Engineer: The target is the arsenical resistance operon trans-acting repressor ArsD from Desulfurivibrio.

Target sequence: MPKKMEIFDPAMCCSTGICGPSVDPALVRFAADLQWLRQKGVEVRRYNLSQEPAAFAENQLVRDKLATDSTSCLPLILVNGVLKSTAGYPTRQQLAEMAQVSYDPAHDAPPASPETAPTLASLPLAGDKSNGGEQCC

Starting minibinder: SLRRWLGEAVQDIRRNHPEVHHEPDVDRRMRMVIRLVIRRARRAGYSRRDIRRMVRMIREGFRKAPGGNIEIVRVFILYN

A model of the two together, with the target as the first chain:
């Protein structure tokens, strides 16, 4: 049976006061981990409290958590409708466990710290190609 | 629908009336939201009956939302 993971996020970008070019590295890693799960065949859906409040309203478990714990219970992570995590961003290995997908530390581990890169010298001179990609936030 | 309109009205109030967000007394915050919603609903042409329904939905949302958190109030408005 296909696995569906639903993440109910707090109102992050506007409510956290992230201004300018700063990015939370933990959230970048979490987004990469979710993309890795998608590559493993997991259907991943994310809902933001400010942008998609109807998704929160449609889910009784989410409503009950909000009524009890307010926004401090976010993010909530559900797998096939079953609550697996509250108030944190699990590691890739933990996400694999809750989604019941294989995890091989030799091949699936997230990128290591900057020390595994040879230097902070030049980044690849990536093409100047305009991607035309859309960036939210 | 009445519920969707109300949810959007509360969102707009949250964005455009920071004094609501800064009011520490939950009952005062609720009354501020109610007043602003009544004004907007009258301008939008809603009946007295519909406005009374909106006020009940706001009160119920505040009852369910810990500390009167407006984003959670909005969730419960959309549910009910």
């Amino acid at each position: 049976m296909p696995k569906k993971m639903e993440i109910f996020d707090p109102a992050m970008c506007c409510s956290t006061g992230i201004c300018g070019p700063s990015v939370d590295p933990a959230l970048v890693r979490f987004a990469a981990d979710l993309q890795w799960l998608r590559q493993k065949g997991v259907e991943v859906r994310r809902y933001n409290l400010s942008q998609e409040p109807a998704a929160f309203a449609e889910n009784q478990l989410v409503r009950d958590k909000l009524a009890t714990d307010s926004t401090s219970c976010l993010p909530l992570i559900l797998v096939n409708g079953v609550l697996k995590s509250t108030a944190g961003y699990p590691t890739r290995q933990q996400l694999a466990e809750m989604a019941q997908v294989s995890y091989d530390p030799a091949h699936d581990a997230p990128p290591a710290s900057p020390e595994t890169a040879p230097t902070l010298a030049s980044l690849p001179l990536a093409g100047d190609k305009s991607n035309g990609g859309e960036q939210c936030c | 629908s009445l519920r969707r309109w109300l949810g959007e009205a509360v969102q707009d109030i949250r964005r455009n009336h920071p004094e609501v967000h800064h009011e520490p007394d939950v009952d005062r915050r609720m009354r501020m939201v109610i007043r602003l919603v009544i004004r907007r609903a009258r301008r939008a042409g809603y009946s007295r009956r519909d406005i009374r329904r909106m006020v009940r939905m706001i009160r119920e949302g505040f009852r369910k939302a810990p500390g009167g958190n407006i984003e959670i109030v909005r969730v419960f408005i959309l549910y009910n």

Analyst: Every structure and outcome here comes from computational prediction of the binding interface, not from measurement.

Engineer: Is the binder variant p.Asn69His worse at binding than the starting design, our reference?

Analyst: No, it is predicted to be about equivalent. The binder's loop residue Asn69 only grazes target Ser70 and Thr71. Histidine settles against Thr71, but that brings no clear benefit, so the reference stays.

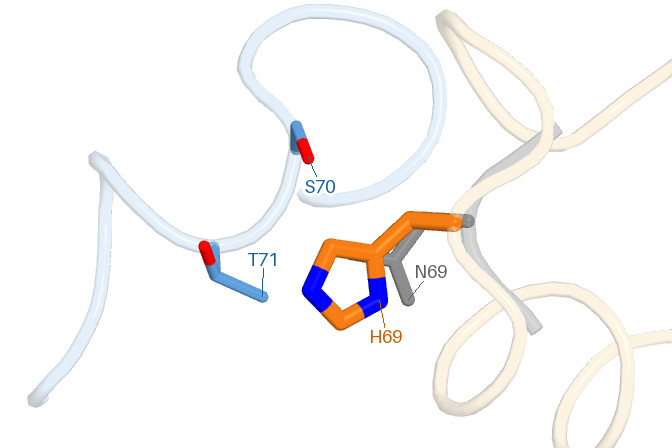
Close-up of p.Asn69His by target Ser70 and Thr71, with the old side chain gray, the new one orange and target residues blue. Each close-up shows one of several predicted models, with close polar atoms joined by dashes; the text goes by what most predictions agree on, which may be fewer bonds.

Engineer: Does p.Gln11Asn + p.Glu71Lys tend to improve or spoil binding?

Analyst: It spoils predicted binding badly. Binder Gln11, in helix 1, brushes target Ser50, while binder Glu71, in helix 5, lies against target Leu49. The variant has no reliable placement on the target. Shortening one side chain or reversing the other's charge could be responsible.

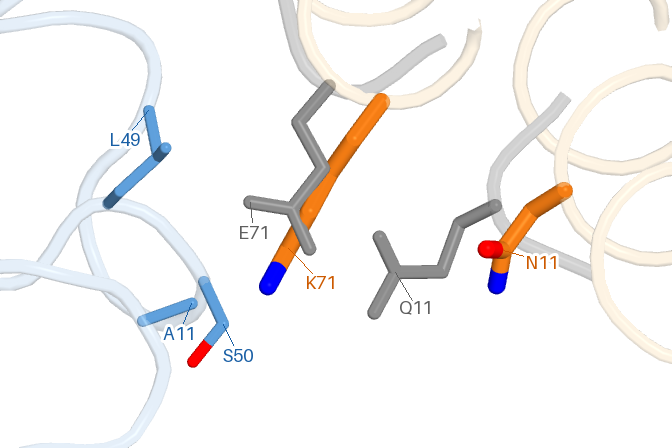
Close-up of p.Gln11Asn + p.Glu71Lys with target Ala11, Leu49 and Ser50.

Engineer: Would p.Lys64Arg + p.Ile72Leu be a gain or a loss?

Analyst: A large predicted loss, with no convincing bound arrangement. Binder Lys64, in helix 4, scarcely reaches target Ala67, whereas Ile72, in helix 5, nestles against target Leu66, Ser70 and Thr71. Leucine branches differently and may fit that spot poorly, though the arginine cannot be ruled out.

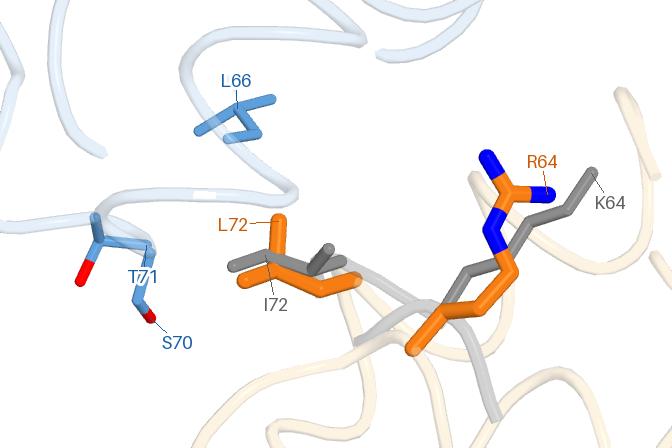
Close-up of p.Lys64Arg + p.Ile72Leu with target Leu66, Ser70 and Thr71.

Engineer: If p.Tyr79Gln were built, would it beat the reference?

Analyst: Probably not; it is predicted to fall far short. Binder Tyr79, near the end of helix 5, rests on target Arg63. With a flexible, polar glutamine replacing the ring, the complex becomes uncertain, leaving no new contacts to explain the drop.

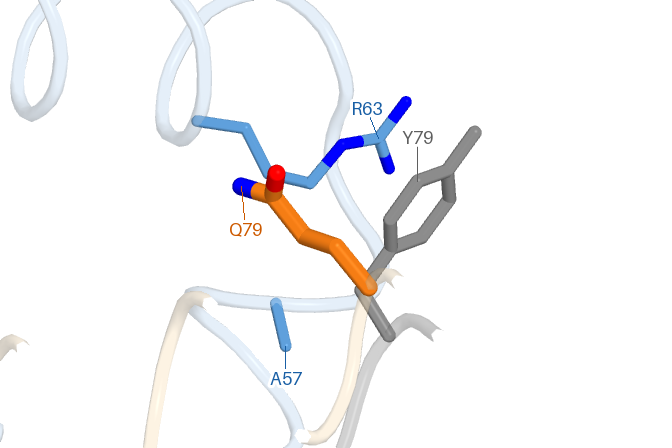
Close-up of p.Tyr79Gln with target Ala57 and Arg63.

Engineer: Is p.Phe76Glu worse than the reference?

Analyst: Yes, far worse in the prediction. Binder Phe76, in helix 5, covers target Arg63 and Ala67. Glutamate could in principle pair with the arginine, yet no dependable complex emerges. A charge seems a poor substitute for a broad nonpolar face.

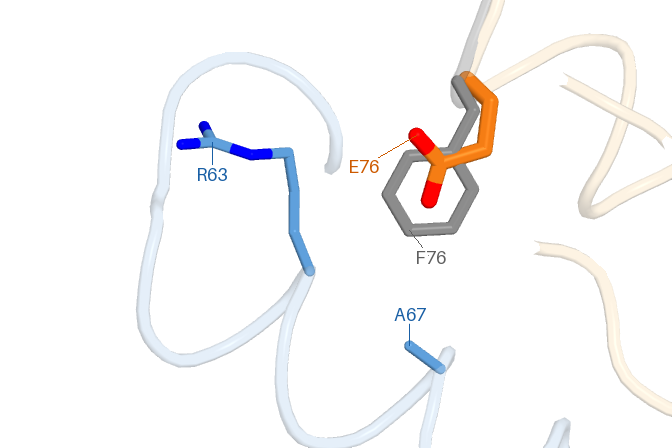
Close-up of p.Phe76Glu, laid onto the earlier design's pose, with target Arg63 and Ala67.

Engineer: Does p.Asn69Gln + p.Leu78Met help or harm binding?

Analyst: It is predicted to harm it. Binder Gln69 makes a hydrogen bond to target Ser70, where asparagine barely reached. In helix 5, Met78 keeps leucine's contact with target Pro53 and adds Ala54. However, binder Ile72 loses touch with Ser70. That may outweigh the additions, but I cannot assign it to either mutation.

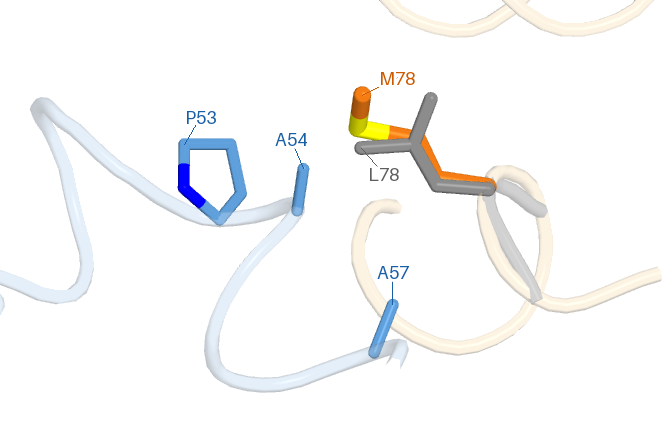
Close-up of p.Leu78Met with target Pro53, Ala54 and Ala57.

Engineer: Is p.Ile72Glu a gain or a loss?

Analyst: A heavy computed loss, and the binder's position becomes unclear. Isoleucine's place against target Leu66, Ser70 and Thr71 would now hold a carboxylate. Shielding that charge from water, with no positive partner among those residues, is likely to be costly.

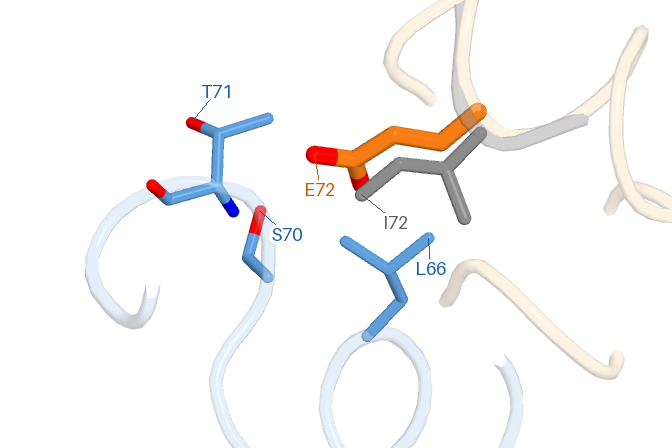
Close-up of p.Ile72Glu, laid onto the earlier design's pose, with target Leu66, Ser70 and Thr71.

Engineer: Would p.Ile72Thr outperform the reference?

Analyst: Probably not; it is predicted to be far behind, without a trustworthy docking. Threonine branches close to the backbone like isoleucine, but is smaller and polar. Branching alone seems insufficient, and the patch around target Leu66 probably needs isoleucine's nonpolar bulk too.

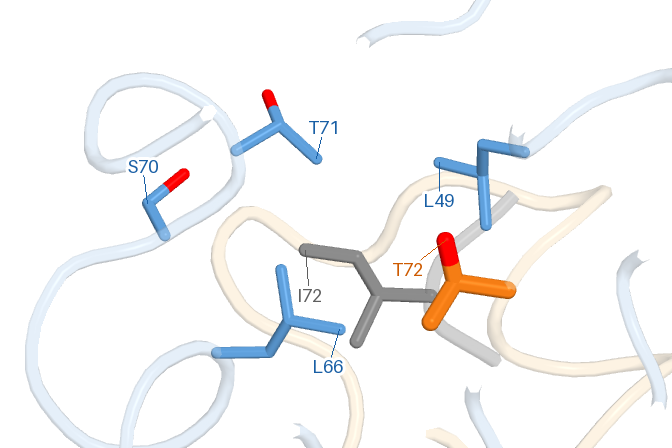
Close-up of p.Ile72Thr with target Leu49, Leu66, Ser70 and Thr71.

Engineer: Does p.Phe76Leu bind worse than the reference?

Analyst: Yes, the prediction is much worse, with no settled binding mode. Leucine is hydrophobic, but lacks the flat ring that spans target Arg63 and Ala67. That suggests shape and reach matter here, beyond greasiness.

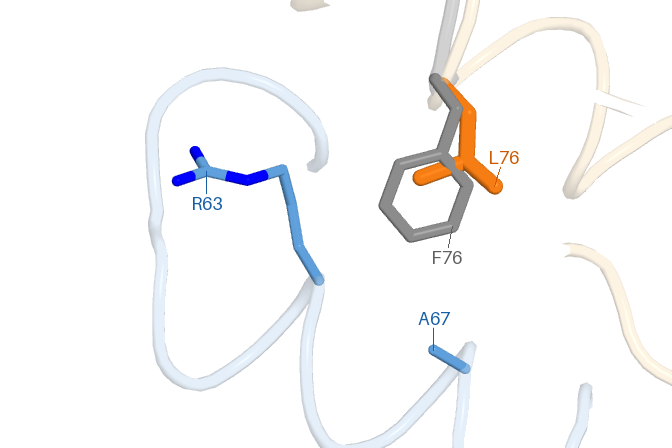
Close-up of p.Phe76Leu with target Arg63 and Ala67.

Engineer: Does p.Phe76Val improve binding or spoil it?

Analyst: It is expected to spoil it severely. Valine is shorter still and less suited to a helix, and again the binder cannot be placed reliably. Together with glutamate and leucine, it points to a need for an aromatic ring over target Arg63 and Ala67.

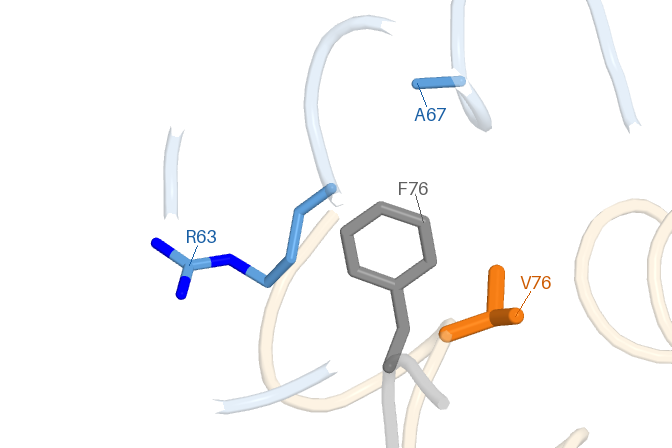
Close-up of p.Phe76Val with target Arg63 and Ala67.

Engineer: Would p.Pro66Ser + p.Asn69Glu gain or lose ground?

Analyst: It loses a great deal in the prediction, and yields no credible complex. Binder Pro66 sits in the loop before helix 5, against target Ala67 and Ser70. Serine may loosen that loop, while glutamate brings a charge to where Asn69 skims target Ser70 and Thr71. Their effects cannot be separated.

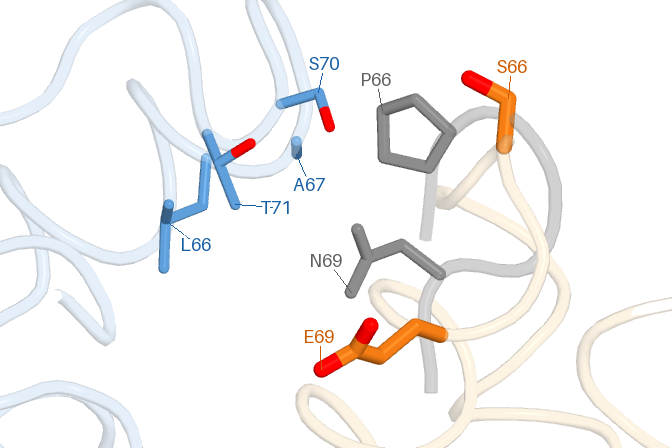
Close-up of p.Pro66Ser + p.Asn69Glu, laid onto the earlier design's pose, with target Leu66, Ala67, Ser70 and Thr71.

Engineer: Once built, would p.Arg14Lys + p.Pro66Glu beat the reference?

Analyst: Probably not; it is computed to be far weaker, with its placement unresolved. Binder Arg14, in helix 1, only just meets target Ser50, and lysine preserves its charge. Losing proline's rigidity and its fit against target Ala67 and Ser70 looks the likelier cause, although neither proline replacement comes alone.

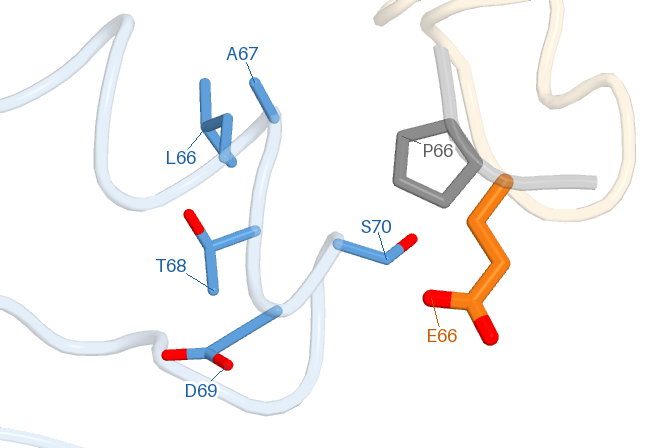
Close-up of p.Pro66Glu with target Leu66, Ala67, Thr68, Asp69 and Ser70.

Engineer: Is p.Leu78Tyr worse than the reference?

Analyst: No, it is predicted to be better. Binder Leu78 touches target Pro53, while tyrosine covers both Pro53 and Ala54, and binder Val75 now meets Pro53 too. Aromatic rings often stack well on proline. Methionine also reaches Ala54 in a variant that falls behind, so the ring's fit may matter more than reach. This becomes the reference.

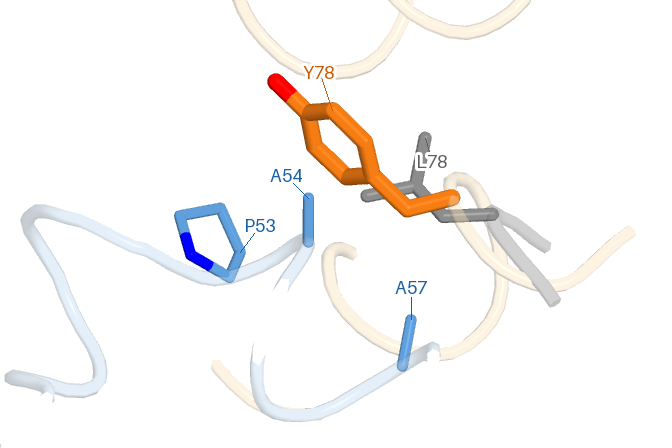
Close-up of p.Leu78Tyr with target Pro53, Ala54 and Ala57.

Engineer: Does adding p.Phe76Tyr + p.Tyr79Glu tend to help or hurt?

Analyst: It hurts predicted binding. Binder Tyr76 stays against target Arg63 and hydrogen-bonds to its backbone, but gives up phenylalanine's contact with Ala67. Binder Glu79 lies against Arg63, as tyrosine did, and adds a salt bridge. These polar links may not repay the lost packing and displaced water, though either mutation could be at fault. The reference is unchanged.

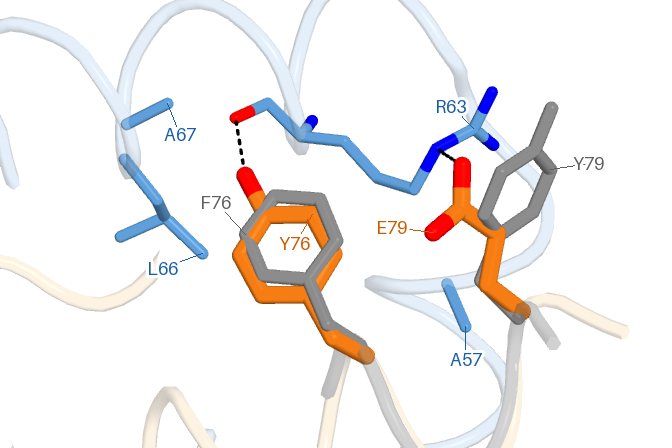
Close-up of p.Phe76Tyr + p.Tyr79Glu with target Ala57, Arg63, Leu66 and Ala67.

Engineer: Would p.Glu71Leu be a gain or a loss?

Analyst: A predicted gain. In the current reference, binder Glu71 lies against target Ala11 and Leu49, both nonpolar. Leucine keeps Leu49 and trades Ala11 for Ser50. An uncharged, hydrophobic side chain plausibly suits this target loop better, which also fits the poor showing of the variant with lysine here. The new reference carries Leu71 and Tyr78.

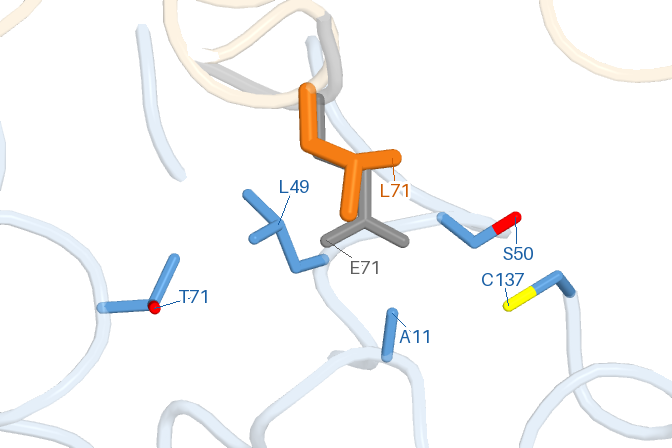
Close-up of p.Glu71Leu with target Ala11, Leu49, Ser50, Thr71 and Cys137.

Engineer: Supposing p.Val37Ala + p.Tyr79Ala were built, would it beat that reference?

Analyst: Most likely, yes; it is predicted to bind better. Binder position 37, in helix 3, has no consistent target contact before or after. At 79, tyrosine's contact with target Arg63 gives way to alanine's with Ala57. The ring is evidently dispensable in this setting, and a small, helix-favoring residue may fit better than polar glutamine or glutamate. Ala37 could also contribute through the fold, so neither gets sole credit. Both are carried forward.

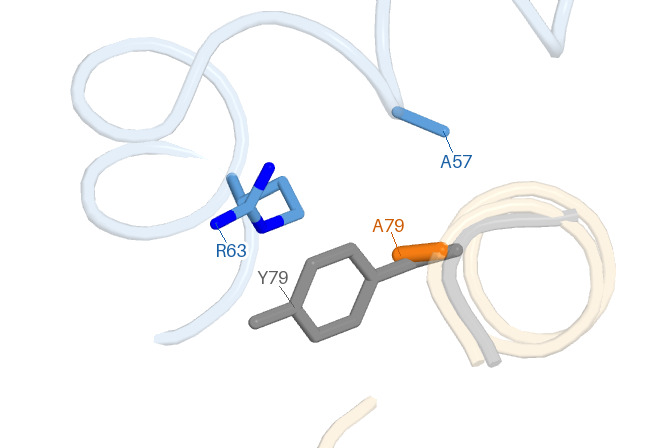
Close-up of p.Tyr79Ala with target Ala57 and Arg63.

Engineer: Is p.Gln11Leu worse than the reference?

Analyst: No, it is predicted to be about level. Binder Gln11 now hydrogen-bonds to target Ser50, which leucine merely grazes. Binder Arg14 also loses its hydrogen bond to the backbone of target Cys137, binder Leu71 leaves Ser50, and binder Val75 leaves target Pro53. The contacts do not explain why this costs so little. Gln11 stays.

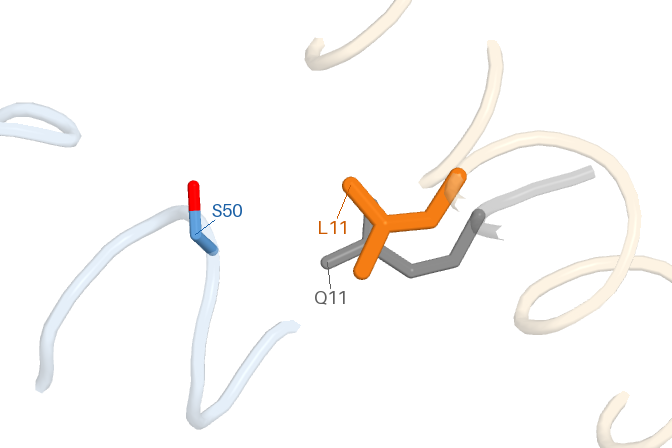
Close-up of p.Gln11Leu with target Ser50.

Engineer: Which design is best overall?

Analyst: The one carrying p.Val37Ala + p.Glu71Leu + p.Leu78Tyr + p.Tyr79Ala. It is predicted to bind far better than the start, with a confidently modelled interface.

Final sequence: SLRRWLGEAVQDIRRNHPEVHHEPDVDRRMRMVIRLAIRRARRAGYSRRDIRRMVRMIREGFRKAPGGNILIVRVFIYAN

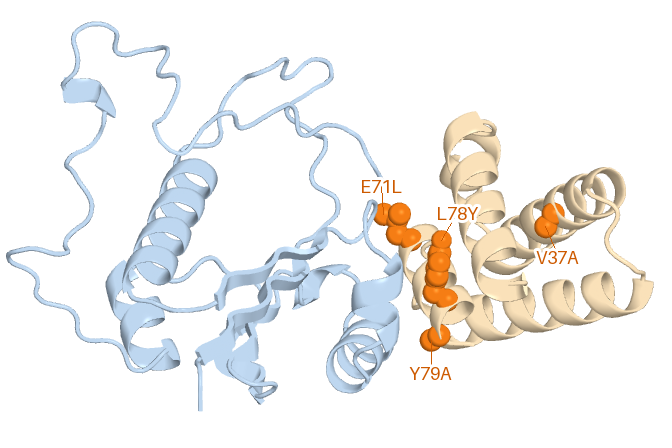
The whole final complex, with the target pale blue, the binder pale orange and side chains that differ from the start as orange spheres.

Engineer: What does this target want from a binder?

Analyst: The predictions favor a largely nonpolar face on binder helix 5. Its most demanding positions appear to be Ile72, against target Leu66, Ser70 and Thr71, and Phe76, over target Arg63 and Ala67. They also favor hydrophobic leucine at 71 beside target Leu49, and an aromatic tyrosine at 78 over target Pro53 and Ala54. A small alanine at 79, by target Ala57, is favored together with Ala37.

Binder Val75 sits against target Pro53, Phe56, Ala57 and Leu66, and binder Arg74 hydrogen-bonds to the backbone of target Ser50, though neither is varied. Keeping the binder's Pro66 looks prudent, while its Gln11 and Asn69 each tolerate at least one replacement.

The predictions argue against charge at 71, polar or charged residues at 72, losing the ring at 76, and glutamine or probably glutamate at 79. Above all, they favor close nonpolar packing over trading it for extra hydrogen bonds or salt bridges.